The target is a DUF1850 domain-containing protein from Rhodospirillaceae.

Target sequence: MRPRPRPGRRLIAAALGLPLVACAAAPPPNRLEAVTPDGRLVGAVTVPRGSGWCLDWNHSVTGDPVADCYLNDGGRMVLSHAFQPDFAAGLGHFPGRGVFRPGRGDGYLIDAIDEPVPGNAYRLRVGAPAVDHRIITDDGQRLPLSARVAGQPVILRLVPAPSSQDLP

Starting minibinder sequence: ELSPEAERLKREFMDLVREYVRNQDPEHAEHILEVAKATVLSMAAKGNLGKIEKEIEMLRRLVEAL

Predicted structure:
Amino acid sequence: MRPRPRPGRRLIAAALGLPLVACAAAPPPNRLEAVTPDGRLVGAVTVPRGSGWCLDWNHSVTGDPVADCYLNDGGRMVLSHAFQPDFAAGLGHFPGRGVFRPGRGDGYLIDAIDEPVPGNAYRLRVGAPAVDHRIITDDGQRLPLSARVAGQPVILRLVPAPSSQDLP
Amino acid sequence: ELSPEAERLKREFMDLVREYVRNQDPEHAEHILEVAKATVLSMAAKGNLGKIEKEIEMLRRLVEAL
């Protein structure tokens, strides 16, 4: 009866493995959509949580730059601040709200508005080409509304991100 | 030093802002009045009386809508 020899212990040299990936997954983004009332998608941009966008346009009478700026606050659309060319325009647009500060140029920043948008959506009548309504995200994405749908109403809505395959 | 026209426009501007914020939260109204004063003095110092007149016209509409 032959006893089987026990195999010798091998010293297993540690592989030259690098440490595991240390990157934390970013929170999923949301999608800001512009949709006509009959349901046609005009366009969309991705908006990471904690980032935002501005709706920029030129005042229909004076051509002065105007902006309403929003935050994606954990998937909620919040009107955070605005840029207005005229003191009275800012005063009337946000009655009893906002901290007025010097804006760029001769305009005004109305800061700390921080008003949640009910239903994560609002209606916009898209202005003529000269008004040039456009969405600009914090990371520089652009959605030119007047160039696509001048004179038409749209719904601007912040929704959960679609599958990664289905970006406009 | 403001011209007589600039002084008149400043007074009218400030009177309209005071009327518009009369029933707002006192702390917010105080903030708006401080910014309004700095605003109209800056426009006057730049010689931009037409801008002050434009603001007055808009303020009149706001007050009328109260």
């Amino acid at each position: 009866m032959r006893p089987r020899p026990r195999p010798g212990r091998r010293l297993i040299a540690a592989a030259l493995g690098l440490p595991l990936v240390a990157c934390a997954a970013a929170p999923p983004p949301n999608r800001l959509e512009a949709v006509t009332p009959d349901g046609r998608l005009v366009g969309a941009v991705t908006v990471p949580r904690g980032s935002g966008w501005c709706l920029d346009w030129n005042h229909s009478v004076t051509g002065d730059p105007v902006a309403d700026c929003y935050l994606n606050d954990g998937g909620r659309m919040v009107l955070s601040h605005a840029f207005q060319p005229d003191f009275a325009a800012g005063l009337g647009h946000f009655p009893g709200r906002g901290v007025f500060r010097p804006g760029r140029g001769d305009g005004y920043l109305i800061d700390a508005i921080d008003e949640p948008v009910p239903g994560n959506a609002y209606r916009l009548r898209v202005g003529a080409p000269a008004v040039d309504h456009r969405i600009i995200t914090d990371d520089g994405q652009r959605l030119p509304l007047s160039a696509r749908v001048a004179g038409q109403p749209v719904i601007l809505r912040l929704v959960p991100a679609p599958s990664s395959q289905d970006l406009p | 030093e403001l011209s007589p026209e600039a002084e008149r426009l400043k007074r009218e501007f400030m009177d309209l802002v005071r009327e518009y914020v009369r029933n707002q939260d006192p702390e917010h109204a105080e903030h708006i009045l401080e910014v309004a004063k700095a605003t109209v003095l800056s426009m006057a110092a730049k010689g931009n009386l037409g801008k002050i007149e434009k603001e007055i016209e808009m303020l009149r509409r706001l007050v009328e809508a109260l």

All structures and binding effects described here come from computation, not measurement.

What happens on changing leucine 59 to glutamine, where the binder's third helix rests on the target's Ala88? The candidate ranks far worse, so the starting design remains the incumbent. Glutamine only grazes target Phe87, Ala88 and Leu91, and its polar amide probably suits this greasy patch poorly.

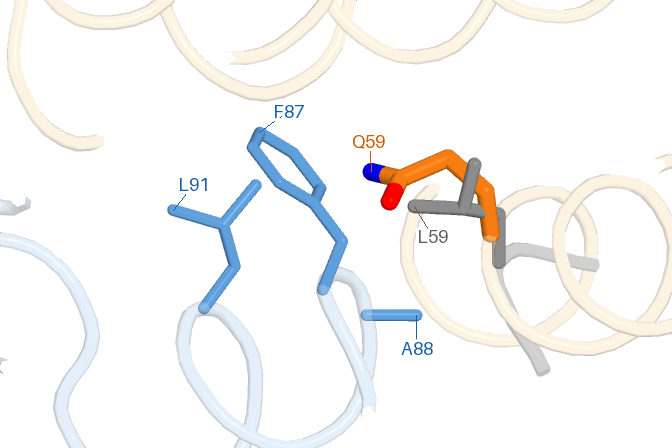
Leucine 59 to glutamine, with the old side chain gray, the new one orange, and target Phe87, Ala88 and Leu91 blue. The close-ups each come from a single predicted structure, whose polar contacts are dashed; a bond that most other predictions lack is treated as absent in the text.

In helix 2, binder Ile32 lies against target Leu91 and Phe100. How does the edit isoleucine 32 to leucine fare? It ranks far lower, and no reliable bound arrangement emerges. The two side chains are the same size, so the position of the branch may matter, though there are no contacts to confirm this.

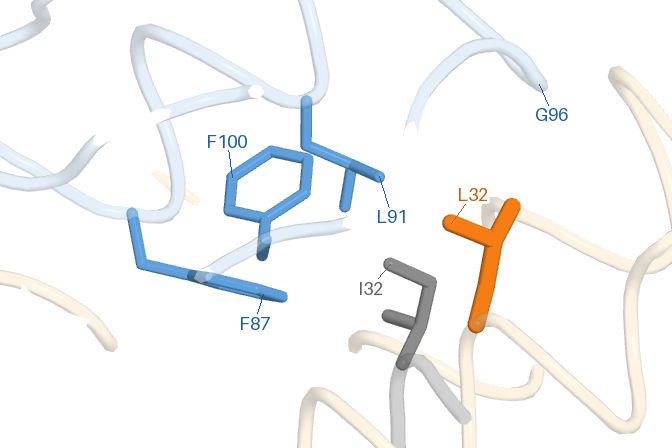
Isoleucine 32 to leucine, with target Phe87, Leu91, Gly96 and Phe100.

Binder Glu55, in helix 3, touches target Phe87 and the like-charged Asp86, and hydrogen-bonds to the backbone of Phe87 and Ala88. What comes of changing glutamate 55 to leucine? The candidate underperforms badly in silico and cannot be placed with confidence. Leucine removes the charge repulsion, but may crowd backbone groups it cannot bond with.

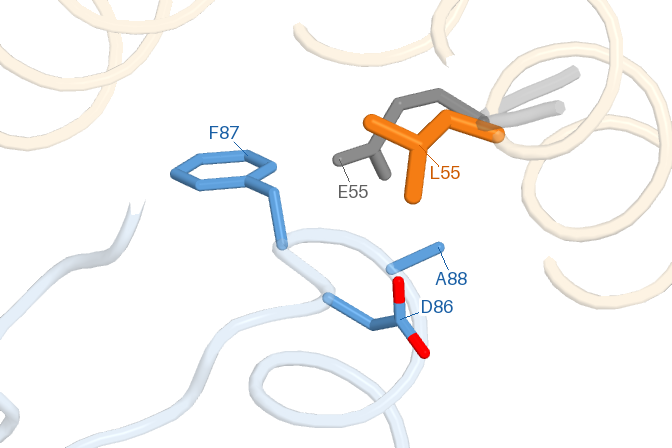
Glutamate 55 to leucine, with target Asp86, Phe87 and Ala88.

What about alanine 36 to glutamate, where the binder's second helix meets target Phe87? This ranks far worse, with no dependable model of the complex. A longer, charged side chain is probably hard to accommodate against the aromatic ring.

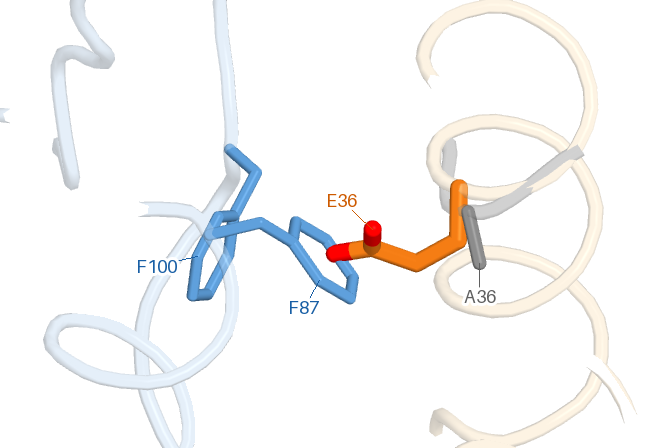
Alanine 36 to glutamate, laid onto the earlier design's pose, with target Phe87 and Phe100.

How does the same contact with target Phe87 respond to changing alanine 36 to glycine? Predicted affinity is much lower. Glycine scarcely reaches the ring. Binder Thr39 gains a hydrogen bond to target Tyr108, but binder His28 and His31 lose their packing on target Gly96, Arg97 and Val99, which may be the real cost.

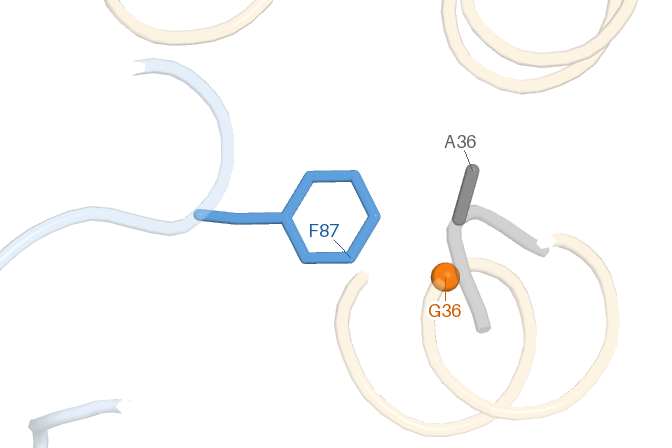
Alanine 36 to glycine, with target Phe87.

Binder His28, in helix 2, leans on target Gly96 and Arg97 and hydrogen-bonds to the latter's backbone. What does histidine 28 to tyrosine do? It ranks better and becomes the incumbent. Tyrosine keeps both packing contacts without that hydrogen bond, while binder Gln24 gains one to the Gly96 backbone. The larger ring may sit better on this target loop.

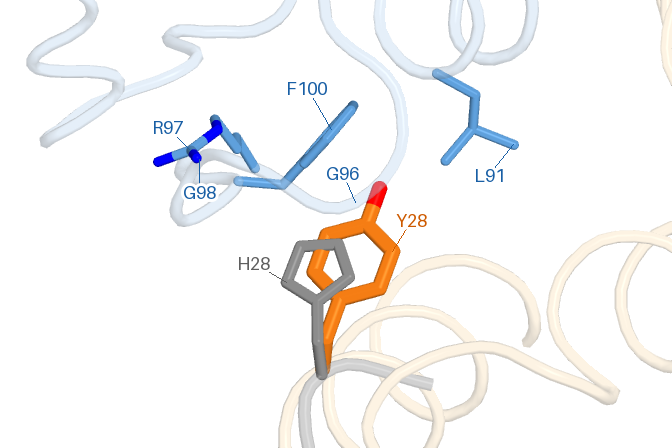
Histidine 28 to tyrosine, with target Leu91, Gly96, Arg97, Gly98 and Phe100.

With Tyr28 carried forward in the binder, what follows from changing leucine 59 to tryptophan, opposite target Ala88? The candidate ranks far lower, and its placement is uncertain. Taken with the glutamine result, this suggests a site for a nonpolar side chain of moderate size.

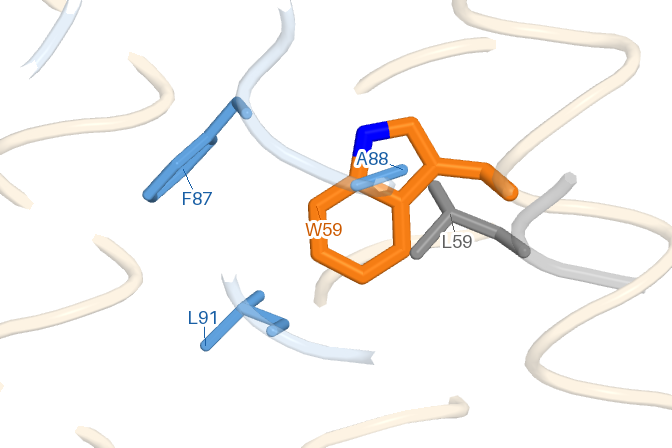
Leucine 59 to tryptophan, with target Phe87, Ala88 and Leu91.

In the incumbent's first helix, Tyr20 touches target Leu91 and hydrogen-bonds to its backbone. How does tyrosine 20 to phenylalanine compare? It ranks about level and is not kept. The ring still meets Leu91, as binder Leu62 now does too, so the hydroxyl's bond appears dispensable.

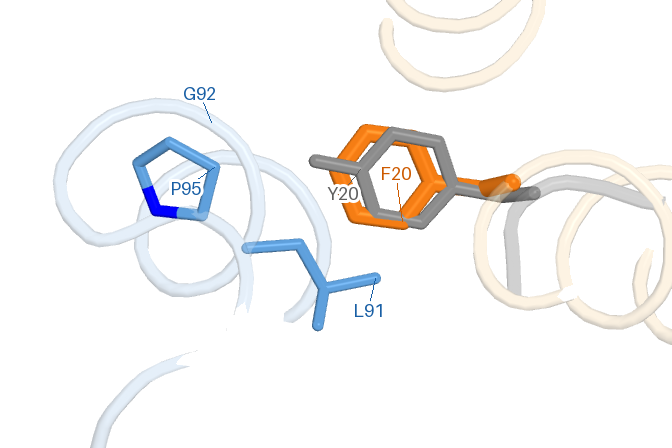
Tyrosine 20 to phenylalanine, with target Leu91, Gly92 and Pro95.

What does alanine 36 to glycine, removing the methyl that meets target Phe87, do in this incumbent? Predicted affinity is essentially unchanged, and alanine stays. Glycine again hardly touches Phe87, and binder Leu62 gains contact with target Leu91. This time the contacts at binder positions 28 and 31 survive, perhaps because tyrosine holds the target loop more securely. An edit's effect can depend on its background.

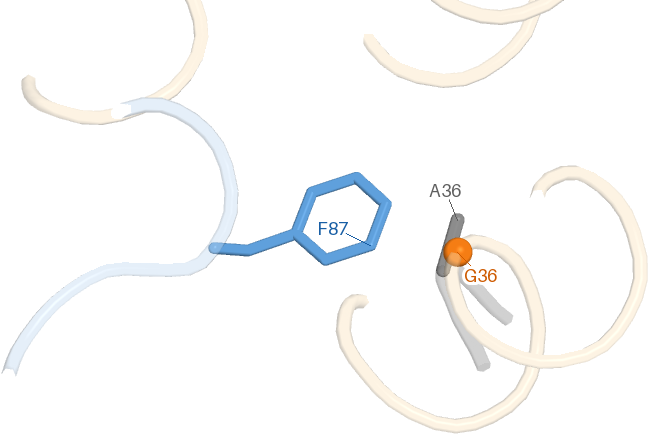
Alanine 36 to glycine, beside target Phe87.

And what of tyrosine 28 to glycine, where the binder's ring covers target Gly96 and Arg97? The candidate ranks far worse and yields no trustworthy complex. Losing the ring likely removes that packing, and glycine may also loosen the helix.

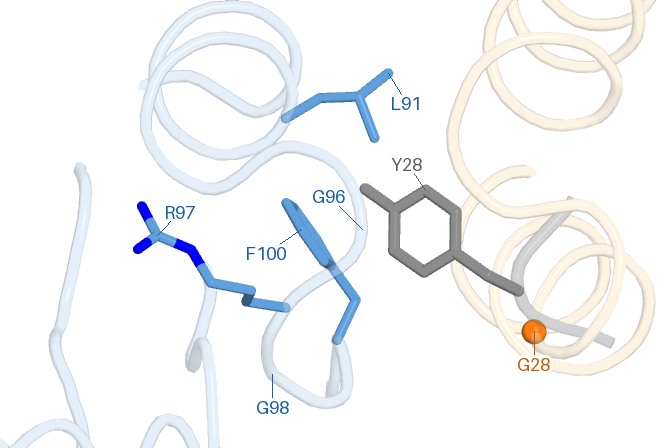
Tyrosine 28 to glycine, with target Leu91, Gly96, Arg97, Gly98 and Phe100.

Binder His31, in helix 2, lies along the target strand at Val99 and Phe100, hydrogen-bonding to the Phe100 backbone. What is the effect of histidine 31 to glutamine? The edit is predicted to weaken binding greatly. Glutamine only brushes both residues and loses the bond, suggesting that the rigid ring supplies a geometry the flexible amide does not.

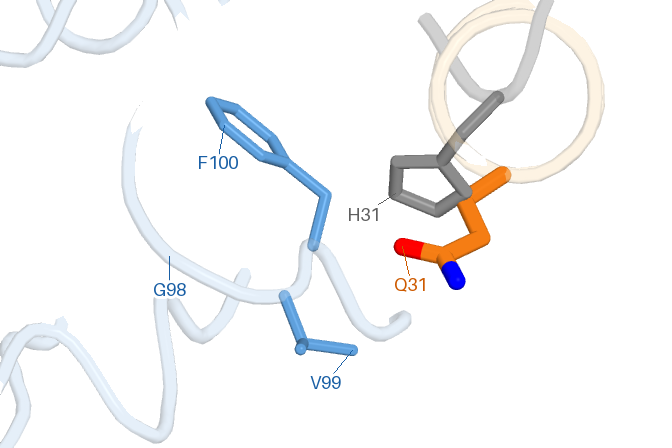
Histidine 31 to glutamine, with target Gly98, Val99 and Phe100.

Where does glutamate 55 to serine rank, given that the binder's acid sits by target Asp86 and bonds to the Phe87 and Ala88 backbone? It roughly ties the incumbent, which stays. Serine makes only faint contact with Asp86 and Ala88, and binder Leu62 leaves Ala88. Relief from charge repulsion may offset the lost bonds.

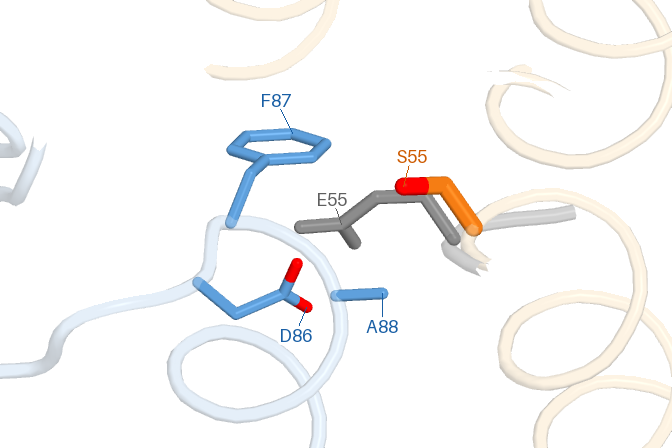
Glutamate 55 to serine, with target Asp86, Phe87 and Ala88.

Against that same target stretch, Asp86 to Ala88, how does glutamate 55 to methionine do? It underperforms the incumbent in silico. Methionine rests on Asp86 and Ala88 without the backbone bonds, and binder Leu62 again loses Ala88. Since serine tolerates those losses, nonpolar bulk beside polar groups is the likelier problem.

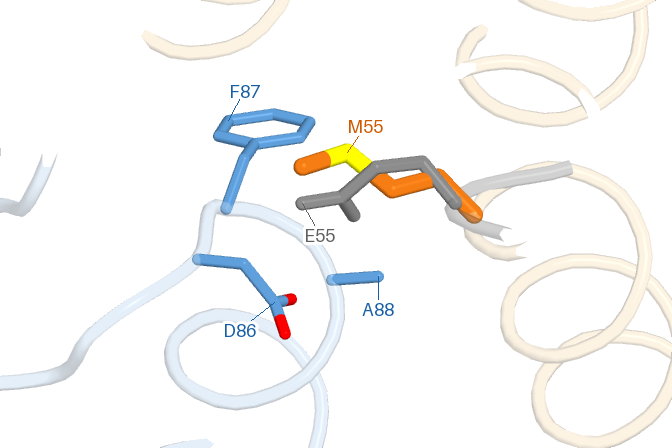
Glutamate 55 to methionine, with target Asp86, Phe87 and Ala88.

Further along helix 3, binder Leu62 touches target Ala88 and Gly92. What results from leucine 62 to arginine? Predicted affinity is lower. Arginine keeps the Gly92 contact and hydrogen-bonds to the target backbone at Ala88 and Ala89, but these bonds apparently do not repay the lost nonpolar packing.

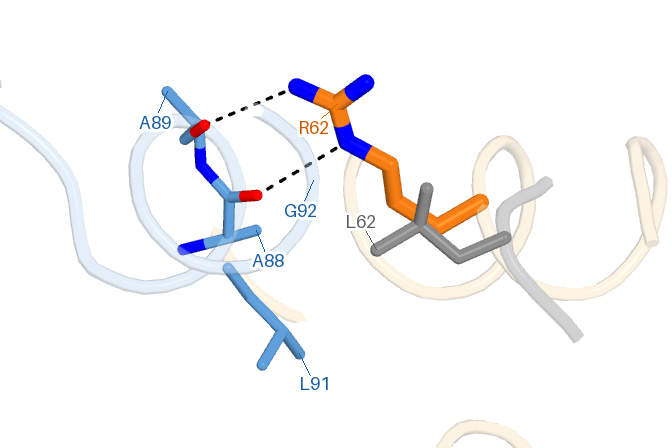
Leucine 62 to arginine, with target Ala88, Ala89, Leu91 and Gly92.

What if the binder's charge beside target Asp86 is reversed, by changing the backbone-bonding glutamate 55 to arginine? The candidate ranks far lower. A salt bridge to Asp86 forms, yet the backbone bonds go, binder Gln24 loses target Gly96, and binder Leu62 loses target Ala88. The long side chain may disturb the wider fit.

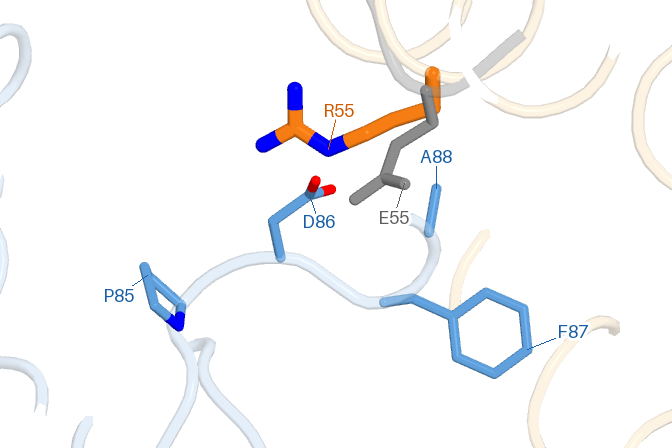
Glutamate 55 to arginine, with target Pro85, Asp86, Phe87 and Ala88.

How does tyrosine 28 to glutamate fare, putting an acid where the binder's ring meets target Gly96 and Arg97? It ranks far worse, with no convincing bound position. Any attraction to the arginine seems a poor substitute for a flat packing surface.

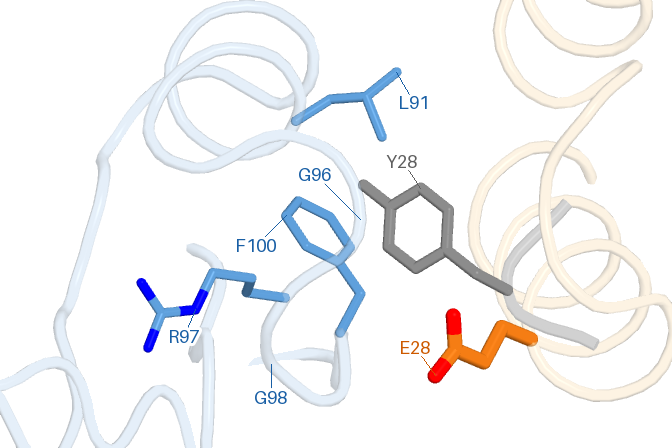
Tyrosine 28 to glutamate, with target Leu91, Gly96, Arg97, Gly98 and Phe100.

What about a positive charge over those same two target residues, through tyrosine 28 to lysine? This is predicted to weaken binding sharply. Lysine hydrogen-bonds to the target's Gly96 backbone but loses the ring's packing, while binder Gln24 loses its own bond there and binder Ile32 parts from target Phe100. The site appears to prefer a ring to either charge.

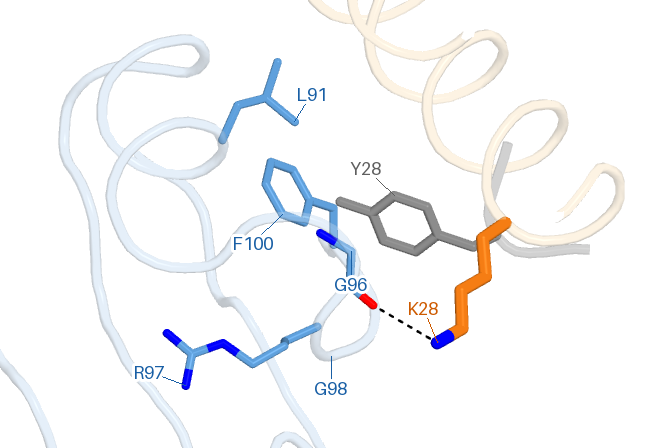
Tyrosine 28 to lysine, with target Leu91, Gly96, Arg97, Gly98 and Phe100.

What happens when the binder's methyl against target Phe87 is extended, by changing alanine 36 to methionine? The candidate underperforms by a wide margin in silico. Methionine still touches Phe87, and binder Lys51 gains a hydrogen bond to the target's Pro85 backbone and a salt bridge to Asp86. These contacts do not explain the drop, though crowding is plausible.

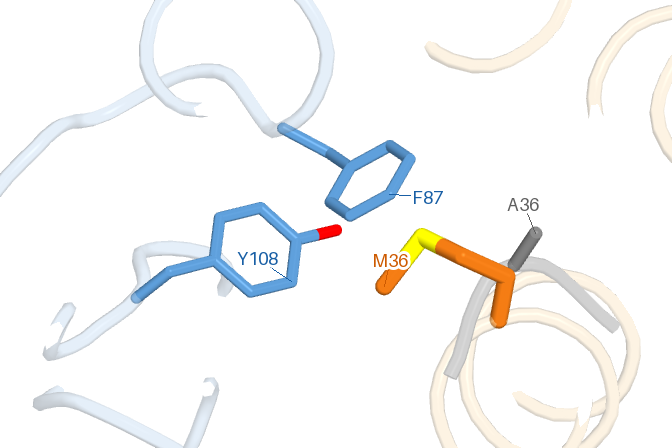
Alanine 36 to methionine, with target Phe87 and Tyr108.

Binder Val35, in helix 2, contacts target Phe87 and Phe100. How does valine 35 to phenylalanine compare? It ranks higher and becomes the incumbent. The ring keeps both contacts and reaches target Arg101, Pro102 and Tyr108, probably covering surface that valine leaves open. Binder Val17 also gains contact with Phe87, and binder Lys51 forms a salt bridge with target Asp86.

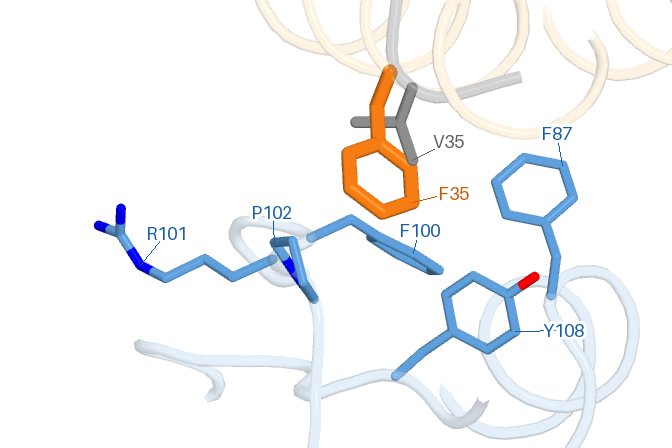
Valine 35 to phenylalanine, with target Phe87, Phe100, Arg101, Pro102 and Tyr108.

The best design overall carries histidine 28 to tyrosine and valine 35 to phenylalanine. It ranks far better than the start, and its interface is predicted with confidence.

Final sequence: ELSPEAERLKREFMDLVREYVRNQDPEYAEHILEFAKATVLSMAAKGNLGKIEKEIEMLRRLVEAL

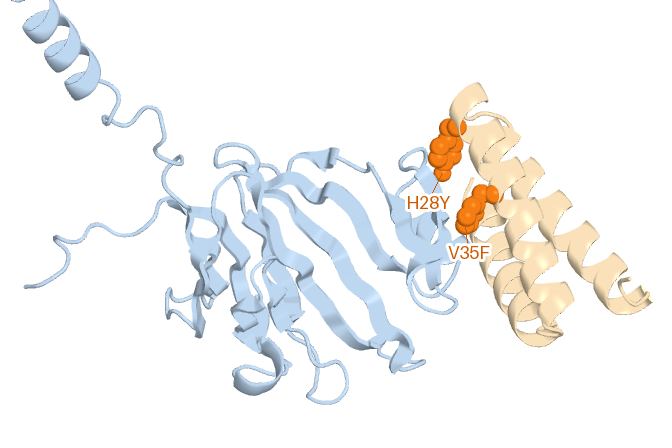
The final complex, with the target pale blue, the binder pale orange, and side chains that differ from the start as orange spheres.

The predictions favor a binder with rings along helix 2: Tyr28 on target Gly96 and Arg97, His31 on target Val99 and Phe100, and Phe35 among target Phe87, Phe100, Pro102 and Tyr108. Around the target's Phe87, Ala88 and Leu91, they favor closely fitted nonpolar side chains, namely binder Ile32, Ala36, Leu59 and Leu62, with either tyrosine or phenylalanine at position 20. Binder position 55 does best with glutamate, which bonds to the target backbone, or with the small, polar serine.

The predictions argue against losing the ring at binder position 28 or 31, shifting the branch at 32, adding bulk at 36 or 59, making 59 or 62 polar, and placing a large nonpolar or positive side chain at 55. Glycine at 36 is tolerated only in the design with Tyr28. A new hydrogen bond or salt bridge is no guarantee of higher predicted affinity when existing packing is lost to make it.